Student: Which surface of the target does this antibody cover? The target is the large ribosomal subunit protein uL23, possibly one domain of it: MSSHRVILSPRSKERALYMLDDNKLEFYVSRISTKADIRKAVQELFQVEALKVNTRITKEGKLAIVRLTPDHSAEDLSNRLGIL
The antibody is an Fv, a VH and a VL, and its starting sequences are: VH: QVQLVQSGAEVKKPGSSVKVSCKASGGTFRELAISWVRQAPGQGLEWMGRILPILGITNYAQKFQGRVTITADESTSTAYMELSSLRSEDTAVYYCASRDPSLGNSFNTFGIWGQGTMVTVSS VL: DIQMTQSPSSLSASVGDRVTITCRASQGISKYLAWYQQKPGKAPKLLIYDASTLQTGVPSRFSGSGSGTDFTFTISSLQPEDIATYYCQQYQQYPVTFGGGTKVEIK

A model of the two together, with the target as the first chain:
């Protein structure tokens, strides 16, 4: 994986629960990462396909919202990663 | 290919602590989830907990909560499991285990295992 | 915690016999179940993941099926080298839990 460490941490457990209904996961990501960097990192690290990546800057850092394709479940992945 | 090599066997007294190391090679350490699984003589497999370095999270089995600490040092590609307040029933082989990232296994399947570390707790 | 009940705890069969081991989860685990083989003095070996997917290099006489709570592991024709203890493991959620094991012997 990139030496830049694109994926830094999951967003808080409470917020992650709201995103699961939309098949989305949220991560804090490297400030310098692009949407393409994030898509590649998520797909390679977690063995999923990403449908869409959105980003925004917050006080806590750069946040990525990753929507998975319908053949992958964000809830199932979150459980298996231990985010929930 | 990823390999996991563990520290050597240990003999400990009741009430003490043990810290077992698990060095990963042949892959990207940050991409691994390192679990610790123990097996008492003649007994089944017992998952103790794991660390996922990429996300900075740990999970422990309730039985070990408060006695086990799992850490990782990315600079040395090494995970550690420390078990405190040892008792004779903690005598077991302790394994570290990880998914095989080359085969697309889930983080929670164990395609790669360390050789095991025998920890004997006796007075 | 999800409890995994594995049966039988031991069995004895002849070379060539079909061997069936079952594993039942205390709640739904979808397809997130693995099967391991362990020979004495050795670390466990992953045979099957996602209930039915054979790990690379595992002989085709091994198979798995099931979803939800009831899972089956089958050795279609038992071979002498299959003497081992077999474990199921759920990974739907933490904590990860194993079945109690099934010791398979040749008679």
């Amino acid at each position: 994986m990139s030496s830049h460490r694109v994926i830094l941490s999951p967003r808080s457990k409470e917020r992650a629960l709201y995103m699961l209904d939309d098949n989305k996961l949220e991560f804090y990501v490297s400030r310098i990462s692009t949407k393409a960097d994030i898509r590649k990192a998520v797909q390679e690290l977690f063995q999923v396909e990403a449908l869409k990546v959105n980003t925004r800057i917050t006080k806590e850092g750069k946040l990525a919202i990753v929507r998975l394709t319908p053949d992958h479940s964000a809830e199932d992945l979150s459980n298996r990663l231990g985010i929930l | 290919q990823v390999q996991l090599v563990q520290s050597g066997a240990e003999v400990k007294k009741p009430g003490s602590s043990v810290k077992v190391s698990c060095k990963a090679s042949g892959g990207t350490f940050r991409e691994l989830a390192i679990s610790w699984v123990r097996q008492a003589p003649g007994q089944g497999l017992e998952w103790m907990g794991r660390i996922l370095p990429i996300l900075g999270i740990t999970n422990y089995a309730q039985k070990f909560q408060g006695r086990v600490t799992i850490t990782a040092d990315e600079s040395t590609s090494t995970a550690y499991m420390e078990l405190s307040s040892l008792r004779s029933e903690d005598t077991a082989v302790y394994y570290c285990a990880s998914r095989d990232p080359s085969l697309g296994n889930s983080f929670n399947t164990f395609g790669i295992w360390g050789q095991g570390t025998m920890v004997t707790v006796s007075s | 915690d999800i409890q995994m009940t594995q049966s039988p705890s031991s069995l004895s069969a002849s070379v060539g016999d079909r061997v069936t081991i079952t594993c039942r989860a205390s709640q739904g685990i979808s397809k997130y179940l693995a099967w391991y083989q362990q020979k004495p003095g050795k670390a466990p070996k992953l045979l099957i993941y996602d209930a039915s997917t054979l790990q690379t290099g595992v002989p085709s006489r091994f198979s798995g099926s099931g979803s939800g709570t009831d899972f089956t592991f089958t050795i279609s024709s038992l071979q002498p080298e299959d003497i081992a203890t077999y474990y199921c493991q759920q990974y739907q959620q933490y904590p990860v839990t194993f079945g109690g094991g099934t010791k398979v012997e040749i008679k």

Tutor: It covers a greasy patch with a charged rim. Target residues I7, S9, P10, F27, L45, F46 and L81 form the patch, while R5, D76 and R80 supply charge. VH does most of the covering: L55 in CDR-H2 and F107 in CDR-H3 sit on the greasy part, and R30, R50, R99 and N108 hydrogen-bond to the target's backbone. VL adds Y32 and Y94 near R80. Numbers simply run along each chain. Structures and outcomes here are all computed, read from a structure prediction model's confidence in the interface; nothing was measured.

Student: Which direction does binding move with VH I57L + VL Q93K?

Tutor: Downward, by prediction, so the starting design stays the incumbent. I57 lightly touches target L81, G82 and I83, and VL Q93 grazes N79. Neither new side chain is placed reliably in the model, so the contacts don't explain the loss or say which edit matters.

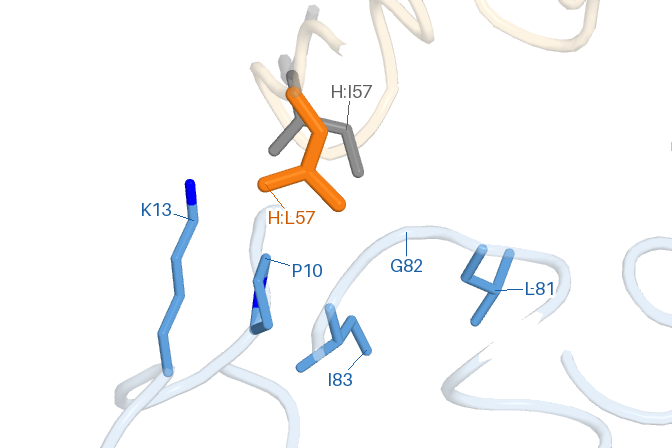
VH I57L beside target residues P10, K13, L81, G82 and I83, with the old side chain in gray, the new one in orange and the target in blue. In every panel, a dashed line is a polar contact in that particular model; the text follows the consensus of the predictions, so the two can differ.

Student: VH R50E + VL Y32H: good idea or bad idea for binding?

Tutor: Bad idea; predicted binding drops a long way, and the incumbent stays. R50 in CDR-H2 hydrogen-bonds to the backbone of target L81, and Y32 in CDR-L1 lies against D76 and R80. The mutant's pose is uncertain, but R50E reverses a charge and Y32H shrinks an aromatic ring, so both anchors are probably weakened.

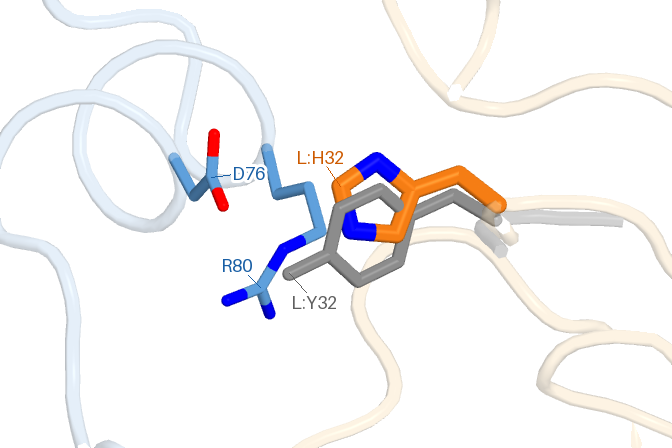
VL Y32H near target residues D76 and R80, with the mutant laid onto the earlier design's pose.

Student: Would VH L55F + F107W disrupt binding to the target?

Tutor: Yes, the model expects severe disruption, and the incumbent is unchanged. L55 covers target S9, P10, F27, F46 and L81; F107 covers L45, F46 and L81. Both edits add bulk on the same greasy patch, so crowding is a possible cause, though without a dependable pose it can't be pinned on either one.

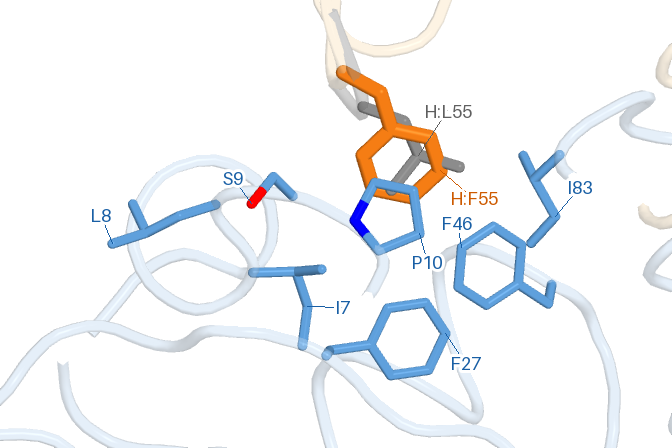
VH L55F beside target residues I7, L8, S9, P10, F27, F46 and I83.

Student: Rate VH G104R + VL Y94H: helps, hurts, or neutral?

Tutor: Hurts, according to the prediction, so the incumbent holds. G104 in CDR-H3 only grazes target Q47. VL Y94, in CDR-L3, hydrogen-bonds to the backbone of R80 and rests on L81 and G82. Histidine is smaller and more polar than tyrosine, which may suit that spot less well, but the new contacts aren't resolved and G104R may share the blame.

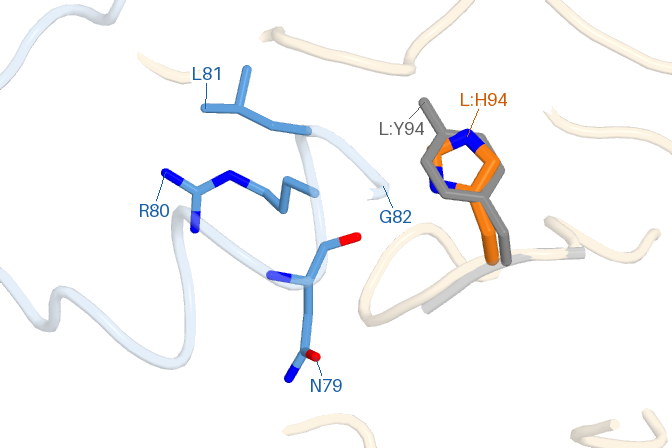
VL Y94H near target residues N79, R80, L81 and G82.

Student: This may be basic, but what does VH R30K + R99Q + VL Y94W do to affinity for the target?

Tutor: It reduces predicted affinity, and the incumbent stays. R30 sits against target R5 despite the like charge and hydrogen-bonds to the backbone of I7; R99 does the same to the backbone of L45. R99Q gives up a charge and some length, which may loosen that hold. The model is unsure where the new side chains go, so the three edits can't be separated.

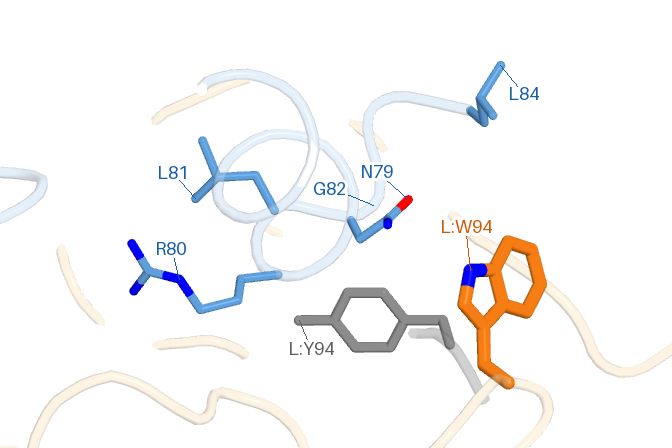
VL Y94W near target residues N79, R80, L81, G82 and L84.

Student: Which way does VH S106D + VL Y94I send binding?

Tutor: Upward, by prediction, and this mutant becomes the incumbent. S106 in CDR-H3 merely grazes target R80; D106 forms a salt bridge with it, negative against positive, which is the likeliest source of the gain. VL I94 gives up tyrosine's hydrogen bond and keeps only light contact with N79, R80 and G82. Whether Y94I helps by itself is untested.

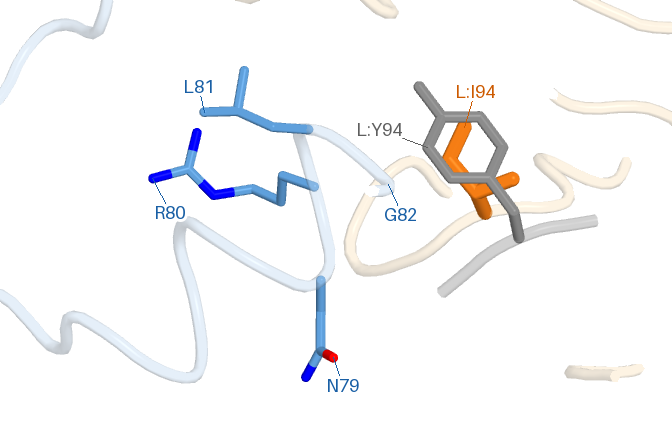
VL Y94I near target residues N79, R80, L81 and G82.

Student: VH P53L + L55F: good idea or bad? L55F has been in a losing mutant already.

Tutor: Good idea here: predicted affinity rises, and both edits are carried forward. F55 keeps L55's contacts with target S9, P10, F27 and F46 and adds I7 and L8, so the larger aromatic ring probably covers more of the greasy patch. Residue 53 has no steady contact before or after. L55F is therefore not harmful in itself, which casts some suspicion on F107W in the earlier pair, though the background has changed too.

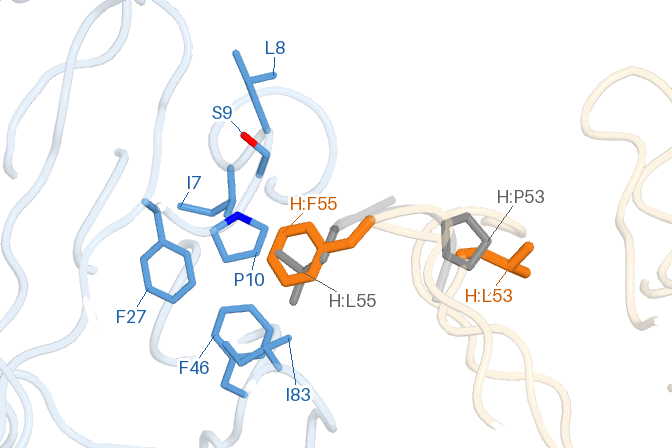
VH P53L + L55F beside target residues I7, L8, S9, P10, F27, F46 and I83.

Student: Does VL Q92K + Q93K disrupt binding?

Tutor: No, predicted binding looks undisturbed, and the incumbent stays without these edits. Both glutamines touch the target only lightly. K92 gains a salt bridge with target D76, and K93 settles against N79. Those contacts look favorable, yet the prediction barely moves; perhaps charge at this rim adds little.

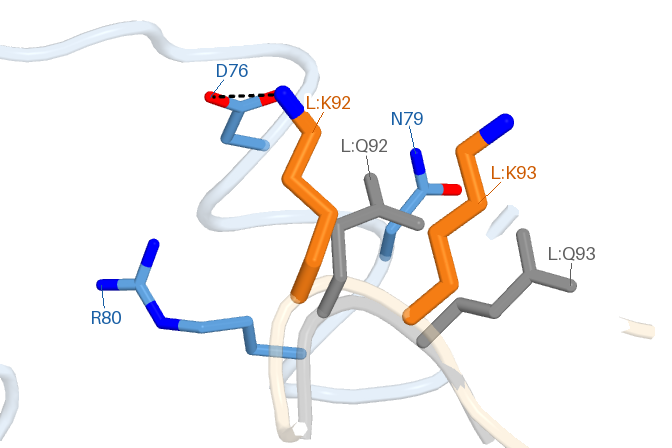
VL Q92K + Q93K near target residues D76, N79 and R80.

Student: How would you rate VH I54V + N105A: helpful, harmful, or neutral?

Tutor: Helpful, the model predicts, and the mutant becomes the incumbent. I54 in CDR-H2 leans on target H4; the smaller V54 sits on F46 instead. A105 grazes Q47 just as N105 does. Nearby, R99 trades the backbone of L45 for Q47, and F107's own backbone also bonds to Q47. Valine may simply fit better beside F55, but the two edits aren't separated.

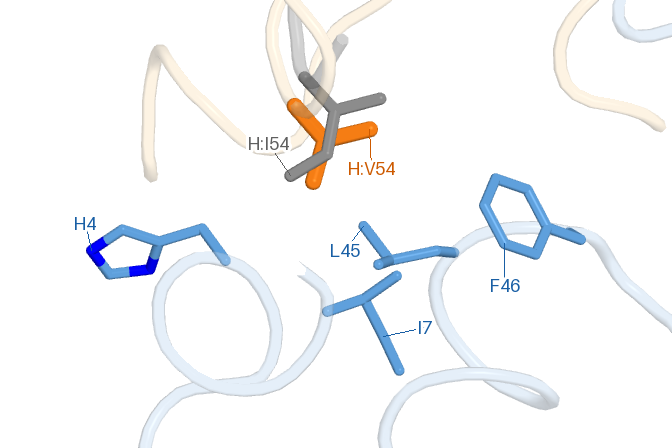
VH I54V near target residues H4, I7, L45 and F46.

Student: And what does VH E31N + I57L + L103S do to affinity?

Tutor: It raises predicted affinity, and all three edits are kept. N31 in CDR-H1 loses E31's charge and its contact with target H4 but stays on L45. L57 still only brushes the target, at L81 and I83, and residue 103 touches nothing steadily. V54 now reaches I7 and L45 as well, which may contribute. The contacts don't credit any single edit, but I57L is evidently tolerated here.

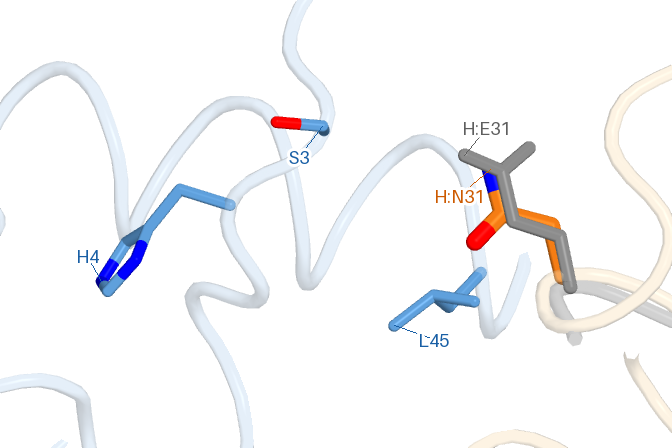
VH E31N near target residues S3, H4 and L45.

Student: Which direction does binding move with VH V54I + S103V?

Tutor: Sharply downward in the prediction; the incumbent stays. I54 keeps target I7 and L45 but loses F46, while V103 grazes Q47. The salt bridge between VH E74 and target R5 disappears, as do the bonds from R99 and F107 to Q47. The extra bulk at 54 may be hard to fit, but S103V came along with it.

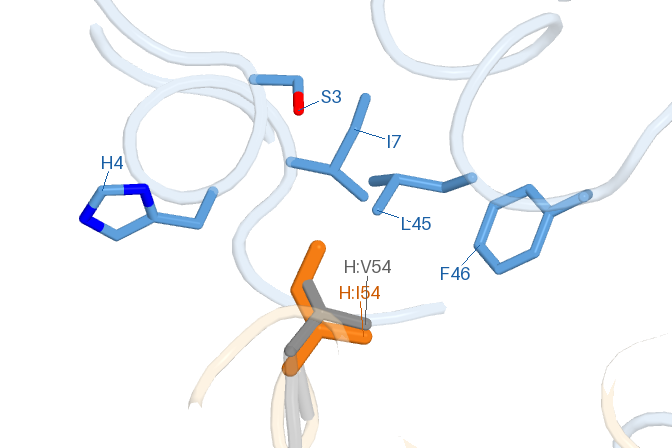
VH V54I near target residues S3, H4, I7, L45 and F46.

Student: VH R30G + F55H + F107L: good idea or bad idea?

Tutor: Bad idea; predicted binding falls steeply, and the incumbent is kept. G30 has no side chain to hold R5 or the backbone of H4. H55 keeps only S9 out of six target contacts, and L107 retains F46 and L81 but loses L77, R80 and the bond to Q47. Losing greasy and aromatic surface probably hurts, though the shares can't be divided.

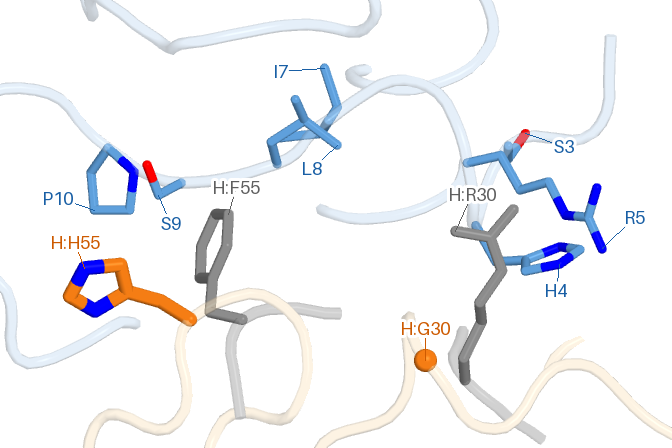
VH R30G + F55H near target residues S3, H4, R5, I7, L8, S9 and P10.

Student: Would VH F55L + VL I94Y disrupt binding?

Tutor: Yes, to a plain degree by prediction, so the incumbent stays. L55 gives up target I7 and L8 and picks up L81. Y94 keeps I94's contacts: a backbone-to-backbone bond with N79 and a place against G82. The smaller, non-aromatic L55 probably covers the patch less fully, but I94Y isn't cleared.

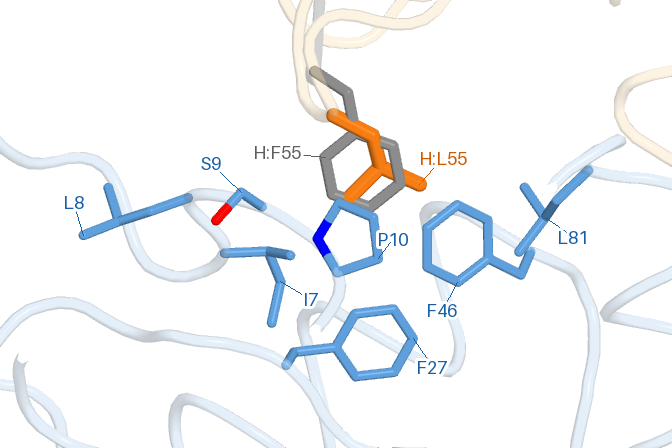
VH F55L beside target residues I7, L8, S9, P10, F27, F46 and L81.

Student: Rate VH V54I + VL I94Y.

Tutor: Hurts, in the model's view, and the incumbent remains. I54 is reduced to glancing contact with target R5, I7, L8 and L45, losing F46 again. Y94 spreads over R80, L81 and G82 but loses the backbone bond with N79. Isoleucine's extra bulk at 54 again looks like a poor fit, though each edit has now lost only in company.

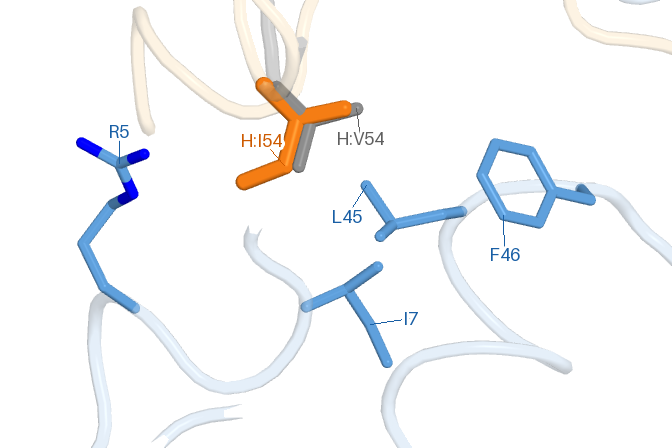
VH V54I near target residues R5, I7, L45 and F46.

Student: What happens to affinity with VH F107Y + N108S + VL Y91S?

Tutor: Predicted affinity is greatly reduced, and the incumbent stays. Y107 bonds to the backbone of target L45 but leaves L77, R80 and Q47. S108 loses N108's hydrogen bond to the backbone of R80, probably because serine is shorter. D106's salt bridge with R80 goes too. VL residue 91 grazes R80 either way, so it explains little.

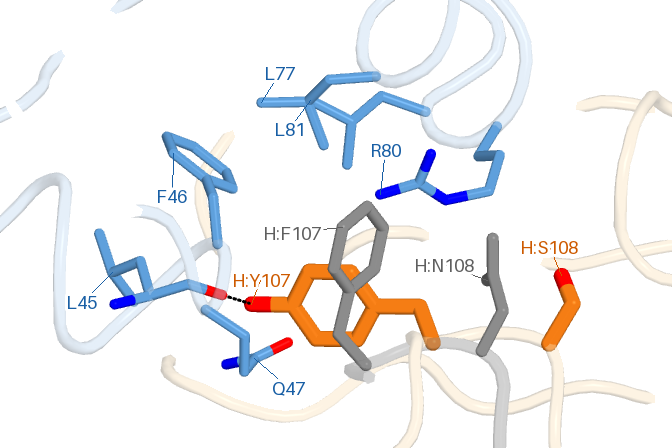
VH F107Y + N108S near target residues L45, F46, Q47, L77, R80 and L81.

Student: Which direction for VH D106E + VL I94G?

Tutor: Downward, the model predicts, so the incumbent stands. E106 keeps the salt bridge with target R80 but not D106's close packing against it. G94 has no side chain, and it loses both G82 and the backbone bond with N79. The lost greasy contact at 94 may matter, but the pair can't be split.

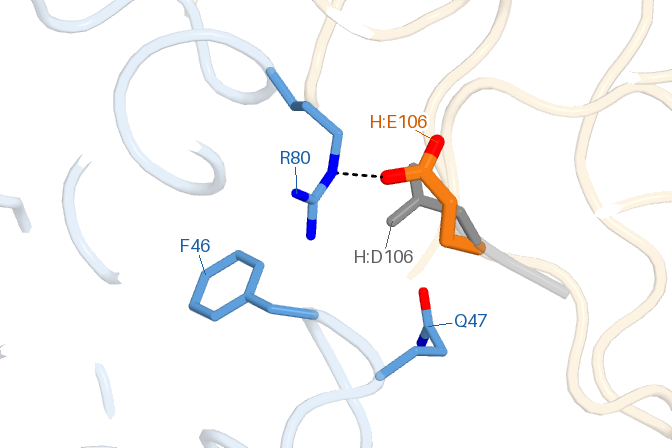
VH D106E near target residues F46, Q47 and R80.

Student: Which design comes out best overall?

Tutor: The one carrying VH E31N, P53L, I54V, L55F, I57L, L103S, N105A and S106D with VL Y94I. It is predicted to bind far better than the start, though whether it truly binds is unknown. Its sequences are: VH: QVQLVQSGAEVKKPGSSVKVSCKASGGTFRNLAISWVRQAPGQGLEWMGRILLVFGLTNYAQKFQGRVTITADESTSTAYMELSSLRSEDTAVYYCASRDPSSGADFNTFGIWGQGTMVTVSS VL: DIQMTQSPSSLSASVGDRVTITCRASQGISKYLAWYQQKPGKAPKLLIYDASTLQTGVPSRFSGSGSGTDFTFTISSLQPEDIATYYCQQYQQIPVTFGGGTKVEIK

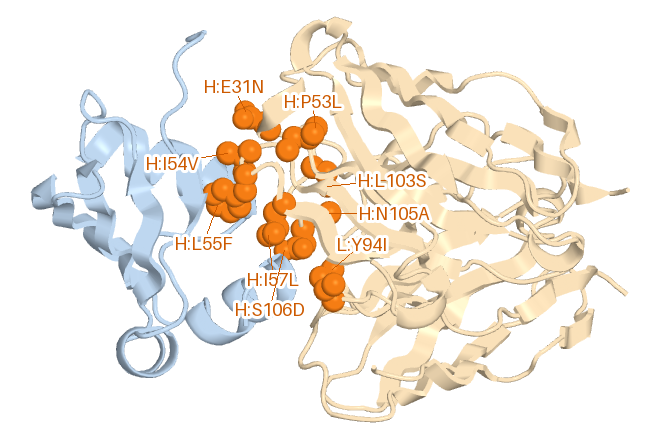
The whole final complex, with the target in pale blue, the binder in pale orange and the side chains that differ from the start as orange spheres.

Student: So what does this target want from a binder?

Tutor: The predictions favor a greasy VH core over target I7, P10, F27, L45, F46 and L81. Position 55 wants phenylalanine: the mutants with leucine or histidine in its place lose. Position 54 favors valine, since isoleucine loses with two different partners. Position 107 favors phenylalanine; tryptophan, leucine and tyrosine all appear in losing mutants.

Around that core, polar side chains should match the rim. An acid at VH 106 suits R80, with aspartate favored over glutamate, though that comparison included I94G. Keep R30, R50, R99 and N108, whose side chains reach the target's backbone or Q47; every mutant that changes one loses. At VL 94, isoleucine is the best supported choice.

Avoid reversing the charge at R50, trimming the aromatic contacts, or counting on extra lysines at VL 92 and 93. Most of these edits were tested in company, so treat each preference as a predicted lean, not a proven rule.